The target is a putative endonuclease from Cyclobacteriaceae.

Target sequence: MKTFVYILYSEKLNRFYIGLTTLSVEERIENHLKKKYAKLNFTQKADDWKLYLSFEVLNYSQGRQLELFIKRMKSSKFIKSLKEDKVKYESILNKFKSF

Starting binder sequence: SQAEQAERLRQRHKAQLHRMISALEAGPVTPAAMDQIMRKMKSFLKRLAKTNDLDEMRRLMRDLIAEIKDILANQ

Backbone model:
């Protein structure tokens, strides 16, 4: 079983969503689109969520810390840089692998 | 055959795990508790793969559910 931090993007909302799962990321996206999660989940506001980026993490505890780190940046520019800069992507992933 | 019945039960148990993970991820379960639960599920899957004894397979699932309830009660 593998654990992922995944980042979705909605063009309709012009927003990112960050989630954490041990299911396949594709299955999590399908569940979001089928509205299987509670109405309080932000992803229920759109039907066009697509995978933007994902990180394989060791477990939920590491994934939660990575998720919080990305959320604290509050920056779509930062999220885009993770996709565009492999060195930055790897540096951040390695920072959280040592837990 | 017993082997066919065991394989059907194995697949039903795996589908049940998927549903349990989906529900747990949607709920207020801490990351530490999820990690404990994942360790129990991995152990369950290893034991499940090694048996065609239907009574043992049912016992493995009951034990897993009890362990998960205990983890959730202590989070």
């Amino acid at each position: 079983m593998k654990t992922f931090v995944y980042i979705l993007y909605s063009e309709k909302l012009n927003r990112f969503y960050i989630g954490l799962t041990t299911l396949s990321v594709e299955e999590r996206i399908e569940n979001h689109l089928k509205k299987k999660y509670a109405k309080l989940n932000f992803t229920q506001k759109a039907d066009d969520w697509k995978l933007y980026l994902s990180f394989e993490v060791l477990n939920y505890s590491q994934g939660r810390q990575l998720e919080l780190f990305i959320k604290r940046m509050k920056s779509s520019k930062f999220i885009k840089s993770l996709k565009e800069d492999k060195v930055k992507y790897e540096s951040i992933l390695n920072k959280f692998k040592s837990f | 055959s017993q082997a066919e019945q065991a394989e059907r039960l194995r697949q039903r148990h795996k589908a049940q795990l998927h549903r349990m993970i989906s529900a747990l991820e949607a709920g207020p379960v801490t990351p530490a508790a999820m990690d404990q639960i994942m360790r129990k599920m991995k152990s369950f899957l290893k034991r499940l793969a090694k048996t065609n004894d239907l009574d043992e397979m049912r016992r493995l699932m009951r034990d897993l559910i009890a362990e998960i309830k205990d983890i959730l009660a202590n989070q």

The structures and the effects of every swap described here come from computer predictions, not measurements.

What happens with the binder swaps E25L, P31R and L45M? E25, on the first helix, hydrogen-bonds to the target's T21, T22 and Y60 and forms a salt bridge with its R28. On the second helix, P31 rests against target Y60 and R64, and L45 grazes M1.

Prediction: Binding is sharply reduced, and the model finds no convincing placement for this candidate. Leucine cannot supply glutamate's polar bonds, a plausible cause, though the other swaps may contribute.

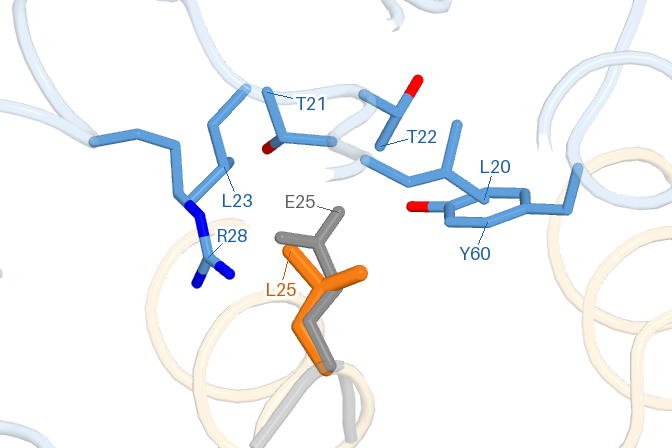
E25L overlaid on the earlier pose near target T21, T22, R28 and Y60, with the old side chain gray, the new one orange and target residues blue. These views use one predicted model apiece and draw its polar contacts as dashes; only those that persist from model to model count as bonds in the text.

How does the starting binder respond to D35Y and M38Y on its second helix? D35 lies against target N59 and Y60 and hydrogen-bonds to Y60 and S61, while M38 contacts M1, T22 and Y60.

Prediction: The pair is predicted to be very damaging, leaving no reliable complex. Two aromatic rings may be too bulky for this patch.

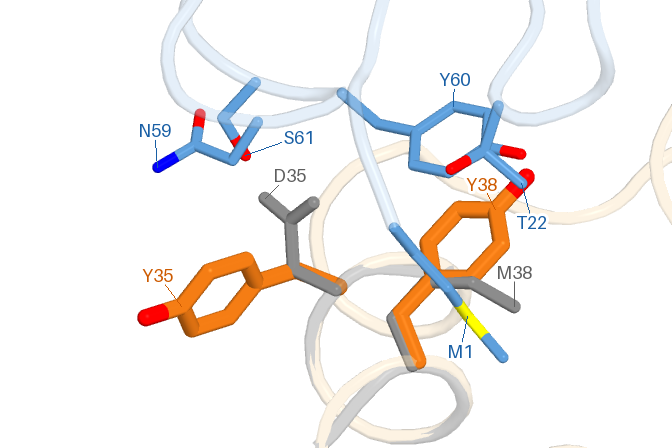
D35Y and M38Y overlaid near target M1, T22, N59, Y60 and S61.

What about S22D alone? This serine on the binder's first helix only brushes the target's L23 and N31.

Prediction: Predicted binding is improved, and this candidate becomes the current lead. D22 forms a salt bridge with target R28, against which binder E25 now also packs. The new charge pairing apparently outweighs having the target's negative E27 close by.

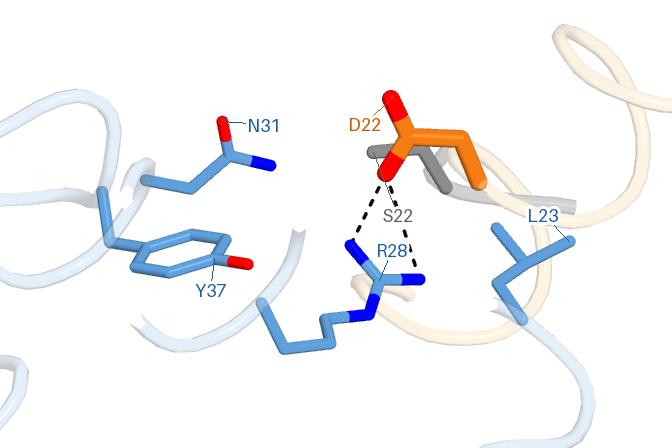
S22D beside target L23, R28 and N31.

Keeping D22, what do H18N, A26D and D35E do? On the first helix, H18 touches target L23 and hydrogen-bonds to E27, while A26 has no consistent partner. D35 still sits by target N59, Y60 and S61.

Prediction: The combination is predicted to be advantageous, and all three swaps enter the current lead. N18 keeps histidine's partners, and E35 packs against target Y60 and bonds to the backbone of S61. D26 makes salt bridges with target R28 and K35 and a hydrogen bond to N41. Binder D22 also gains K35 and N31 and no longer crowds E27, though E25 loses its bond to Y60 and its packing on R28. A better match to the target's positive charges is a likely explanation, but no single swap can take the credit.

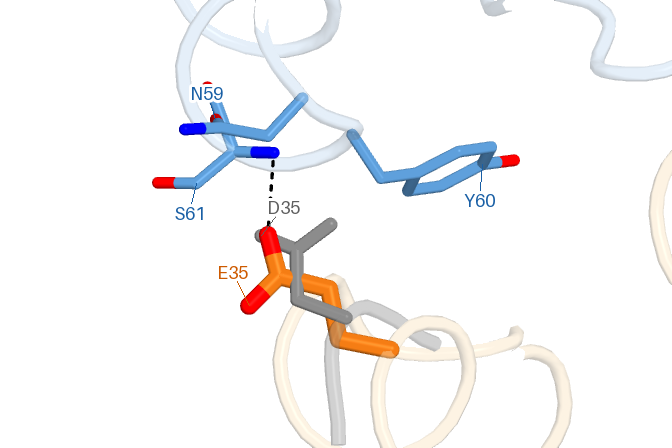
D35E beside target N59, Y60 and S61.

What does E25F do by itself? In the current lead, E25 hydrogen-bonds to target T21 and T22 and pairs with R28.

Prediction: By the model, this candidate is far less likely to bind, and its position on the target is uncertain. A large nonpolar ring probably suits this polar site poorly, offering neither hydrogen bonds nor charge.

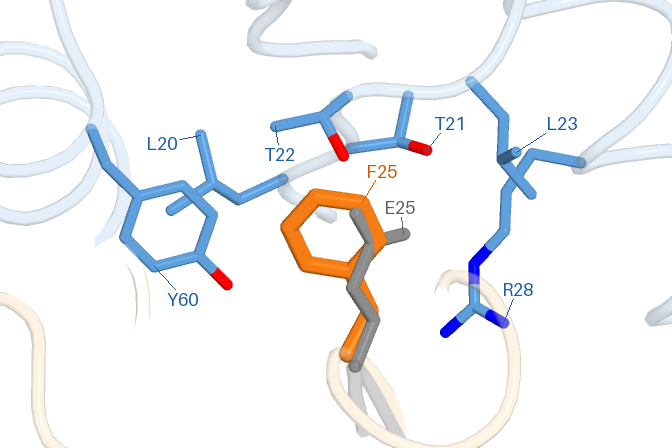
E25F overlaid near target T21, T22 and R28.

How do D22N, D26S and D70E fare together? Binder D22 and D26 both pair with target R28 and K35, and they hydrogen-bond to N31 and N41 respectively. D70, on the third helix, has no lasting contact with the target.

Prediction: Binding drops steeply, with no dependable arrangement of the two proteins. Asparagine and serine are polar but neutral, so the loss of salt bridges is the likeliest cause, although D70E is not tested separately.

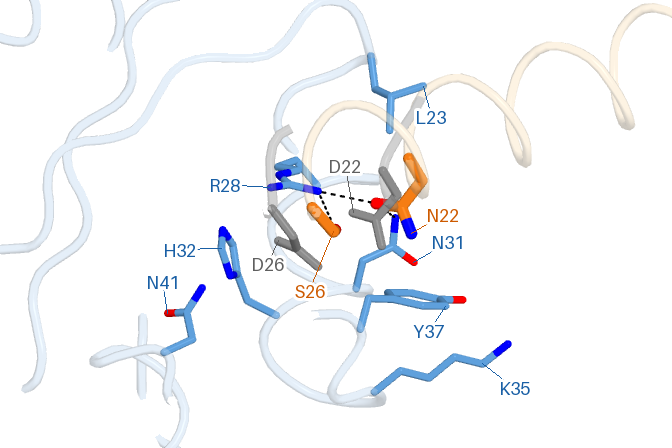
D22N and D26S near target R28, N31, K35 and N41.

And D22S, which restores the starting serine? The aspartate it replaces engages target R28, N31 and K35.

Prediction: The swap is predicted to be harmful, so D22 stays. Serine hydrogen-bonds to target R28 and N31 but cannot form salt bridges. Elsewhere, binder P31 gains contact with target Y60, and binder K42 loses M1. Together with S22D, this suggests that the negative charge itself matters here.

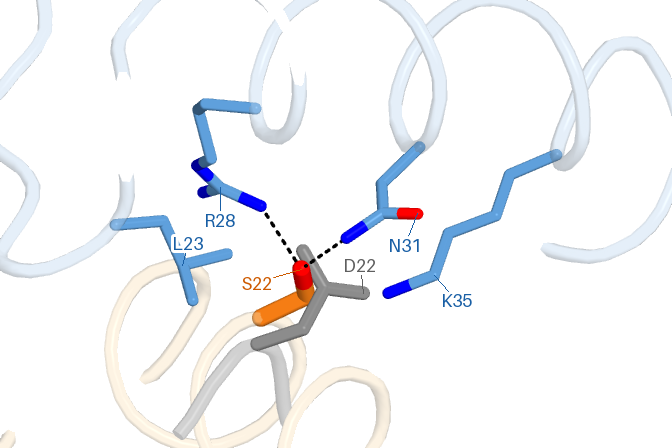
D22S beside target R28, N31 and K35.

What is the effect of P31G? In the current lead, this second-helix proline nestles against the target's S61 and R64.

Prediction: Predicted binding is reduced. G31 makes only glancing contact with target Y60. With no side chain, glycine probably leaves this spot underfilled, and it may also loosen the helix.

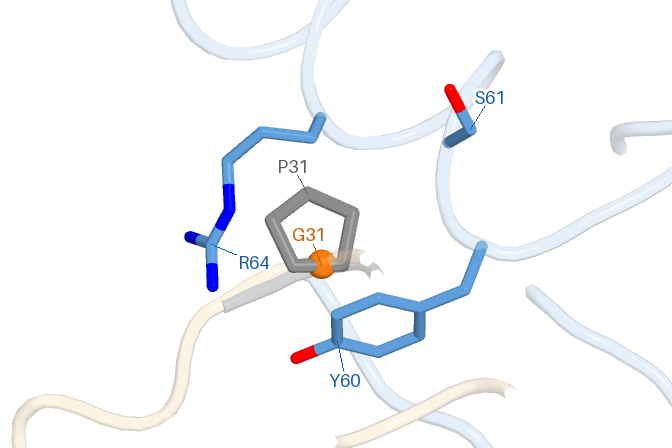
P31G beside target Y60, S61 and R64.

What comes of combining N18Y, E25F and K42L? Binder N18 touches target L23 and hydrogen-bonds to E27, E25 holds T21, T22 and R28, and K42 on the second helix lies against M1.

Prediction: The set is predicted to be severely damaging, and no trustworthy complex emerges. E25F has that effect alone, so this candidate says little about the other two swaps.

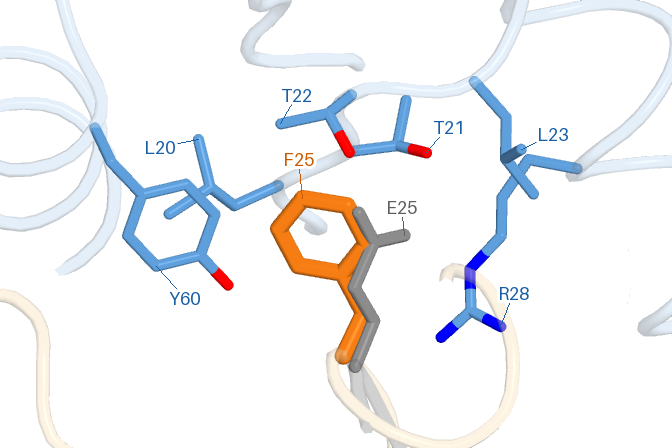
E25F overlaid among target T21, T22, R28 and Y60.

How does E25N fare? It puts a shorter, neutral, polar side chain in place of the glutamate that bonds to target T21, T22 and R28.

Prediction: Expected binding falls a long way, and the model cannot place the binder with any certainty. Polarity alone seems insufficient. The site probably needs glutamate's charge, its reach or both.

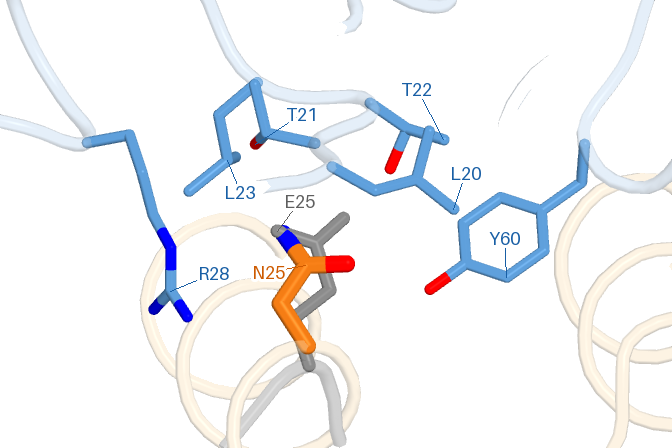
E25N overlaid near target T21, T22 and R28.

What happens with N18M and P31E, one on each contacting helix? N18 sits against target L23 and E27, and P31 against S61 and R64.

Prediction: This candidate is much less likely to bind, by the model, and it docks differently. M18 now lies against target K2, V25 and R28, while binder E31 forms a salt bridge with K35. These contacts belong to another arrangement, so they do not reveal which swap unsettles the original one.

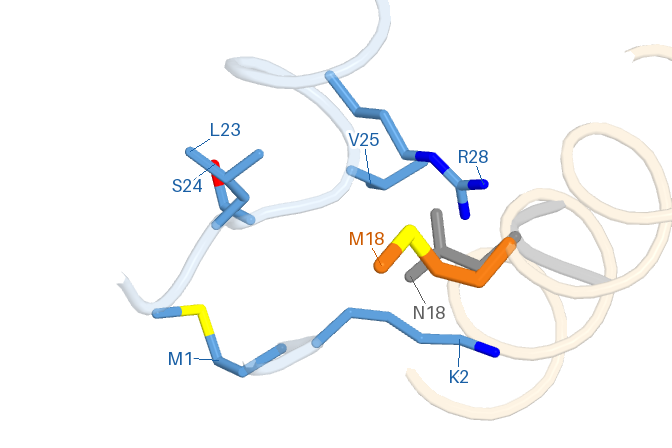
N18M near target K2, V25 and R28, with the earlier binder overlaid.

What if two first-helix side chains shrink, with N18A and E25D? N18 hydrogen-bonds to target E27 and touches L23, while E25 reaches T21, T22 and R28.

Prediction: The pair is predicted to be very harmful, yielding no credible binding position. Aspartate keeps the charge but is one carbon shorter, so it may not reach all of glutamate's partners. Alanine also gives up the bond to target E27, and the two effects cannot be separated.

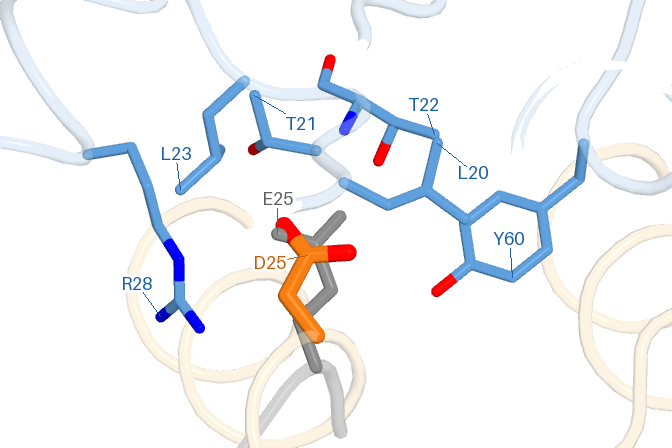
E25D overlaid near target T21, T22 and R28.

How about N18L, I21V and E25D? Along the binder's first helix, N18 meets target L23 and E27, I21 rests on M1 and L23, and E25 bonds to T21, T22 and R28.

Prediction: Predicted binding is greatly reduced, without a well-defined complex. Sharing E25D with the previous candidate adds to the suspicion that length matters at 25, although both candidates also replace N18. Valine may additionally thin the contact with target L23.

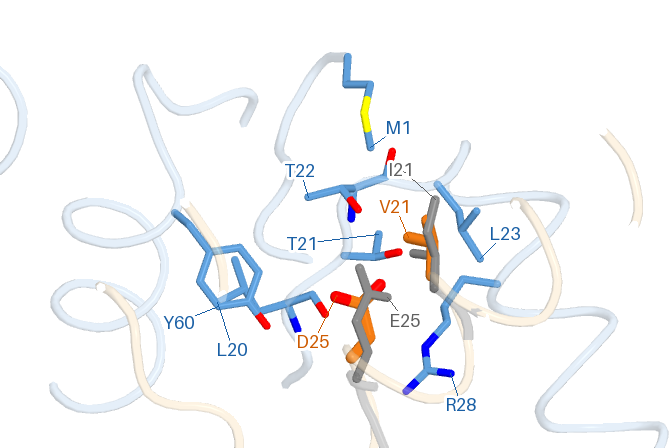
E25D and I21V overlaid near target M1, T21, T22, L23 and R28.

What do P31A and M38I do on the second helix? P31 contacts target S61 and R64, and M38 lies against M1, T22 and Y60.

Prediction: The pair is predicted to be helpful, and both swaps join the current lead. A31 touches target Y60 as well as S61 and R64, I38 keeps methionine's partners, and the backbone of binder V29 gains a hydrogen bond to R64. Alanine, unlike glycine, offers a methyl group for packing, and isoleucine is less flexible than methionine. Either or both could help the helix settle.

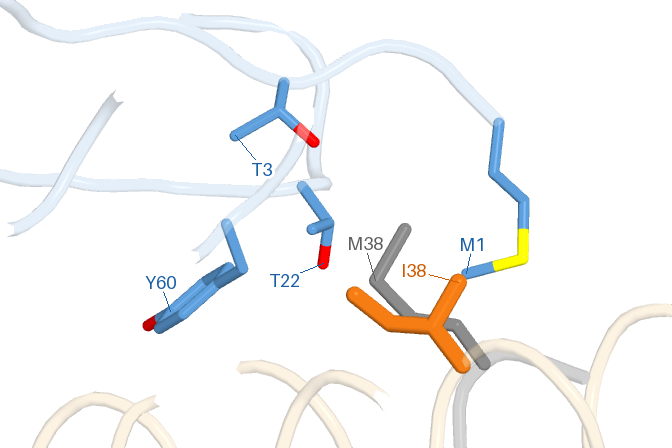
M38I beside target M1, T22 and Y60.

What follows from T30R? T30 sits in the loop between the binder's first two helices and only skims target R64.

Prediction: Binding is heavily reduced, and the model settles on no clear placement. So light a contact does not explain so large an effect. The new arginine may repel target R64, or the loop may rely on threonine for its shape.

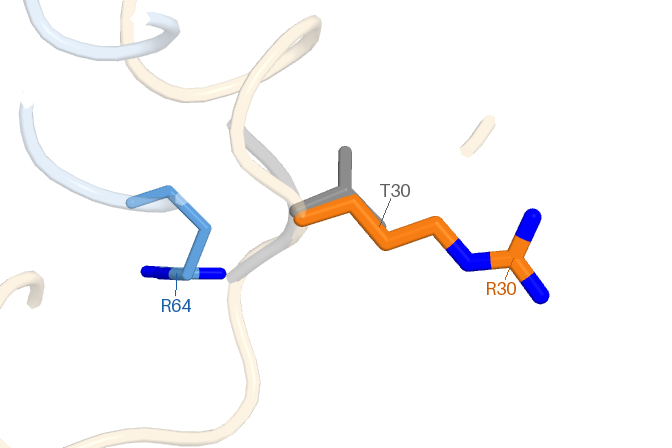
T30R overlaid near target R64.

How does the second helix take M34Q, E35D and I38M? M34 leans on target Y60. E35 touches N59 and Y60 and bonds to the backbone of Y60 and S61, while I38 contacts M1, T22 and Y60.

Prediction: Together they are predicted to be highly damaging, with no reliable docking. D35 and M38 both appear in earlier leads, so suspicion falls on polar glutamine replacing methionine against the Y60 ring. That swap is not isolated, however.

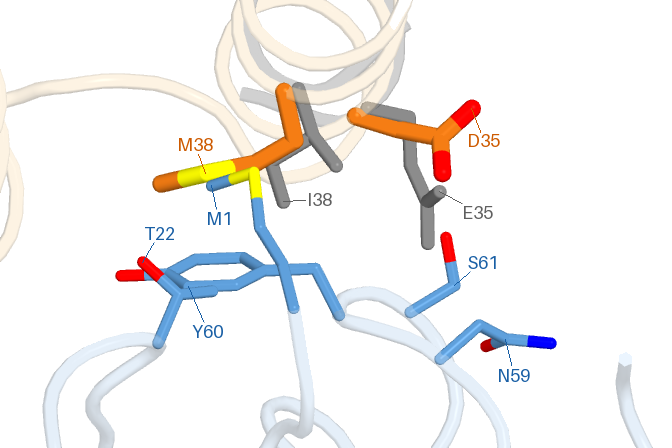
I38M and E35D overlaid near target M1, T22, N59, Y60 and S61.

What about lengthening two side chains by a carbon, with N18Q and D26E? In the current lead, N18 rests against target L23 and E27. D26 pairs with R28 and K35, touches L40 and hydrogen-bonds to N41.

Prediction: The model rates this candidate far less likely to bind. Q18 touches target L23 and hydrogen-bonds to E27, and binder E25 gains contact with Y60. E26 keeps target R28 and N41 but loses K35 and L40, and binder V29 loses its bond to R64. The extra length may spoil a close fit, though either swap could be responsible.

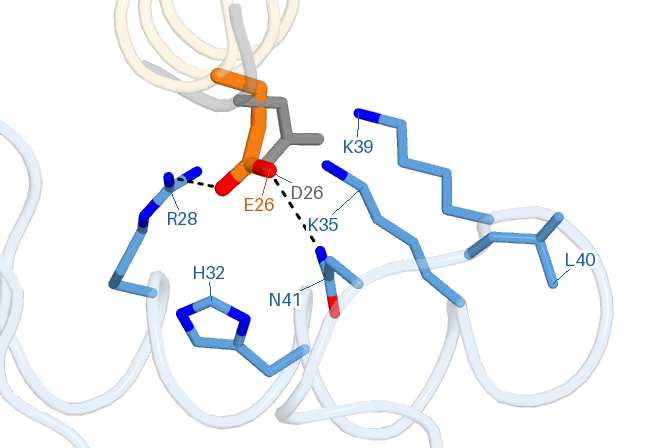
D26E near target R28, K35, L40 and N41.

What results from E25I and D26H? Both binder residues pair with target R28. E25 also bonds to T21 and T22, and D26 engages K35, L40 and N41.

Prediction: Predicted binding is drastically reduced, and no convincing complex forms. Neither replacement is negative, so the pair probably strips away much of the attraction to target R28 and K35.

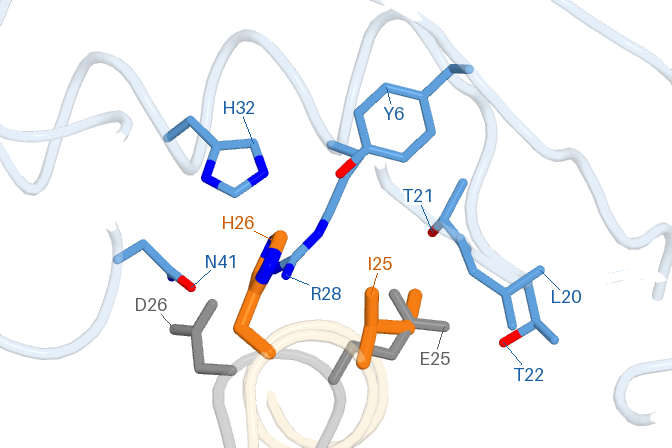
E25I and D26H overlaid near target T21, T22, R28 and N41.

The best design overall is therefore the candidate that introduced P31A and M38I, which also carries H18N, S22D, A26D and D35E. Its modelled interface is confident, and its predicted binding is far better than that of the starting binder.

Final binder sequence: SQAEQAERLRQRHKAQLNRMIDALEDGPVTAAAMEQIIRKMKSFLKRLAKTNDLDEMRRLMRDLIAEIKDILANQ

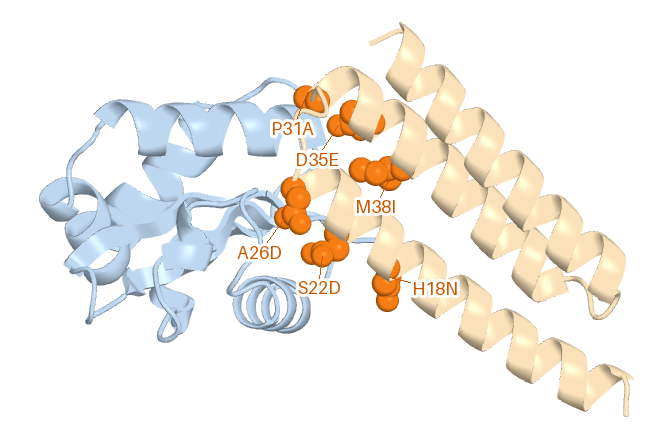
The whole final complex, with the target pale blue, the binder pale orange and the side chains that differ from the start as orange spheres.

Against this target, the predictions favor an acidic face on the binder's first helix. Glutamate at 25 links target T21, T22 and R28, and every candidate replacing it fares much worse. Aspartates at 22 and 26 meet target R28 and K35, with the charge at 22 supported by single swaps in both directions. Binder N18 and I21 cover target L23, though neither is tested alone.

On the second helix, the predictions favor modestly sized nonpolar side chains around target Y60: alanine at 31, methionine at 34 and isoleucine at 38. Binder E35 bonds to the backbone of target Y60 and S61, while binder M41 and K42 rest against M1. These preferences come mostly from grouped swaps and are less certain.

The predictions argue against replacing E25, neutralizing D22, or placing arginine at 30 or glycine at 31. More tentatively, they also disfavor changing D26, making position 34 polar, or putting tyrosines at both 35 and 38.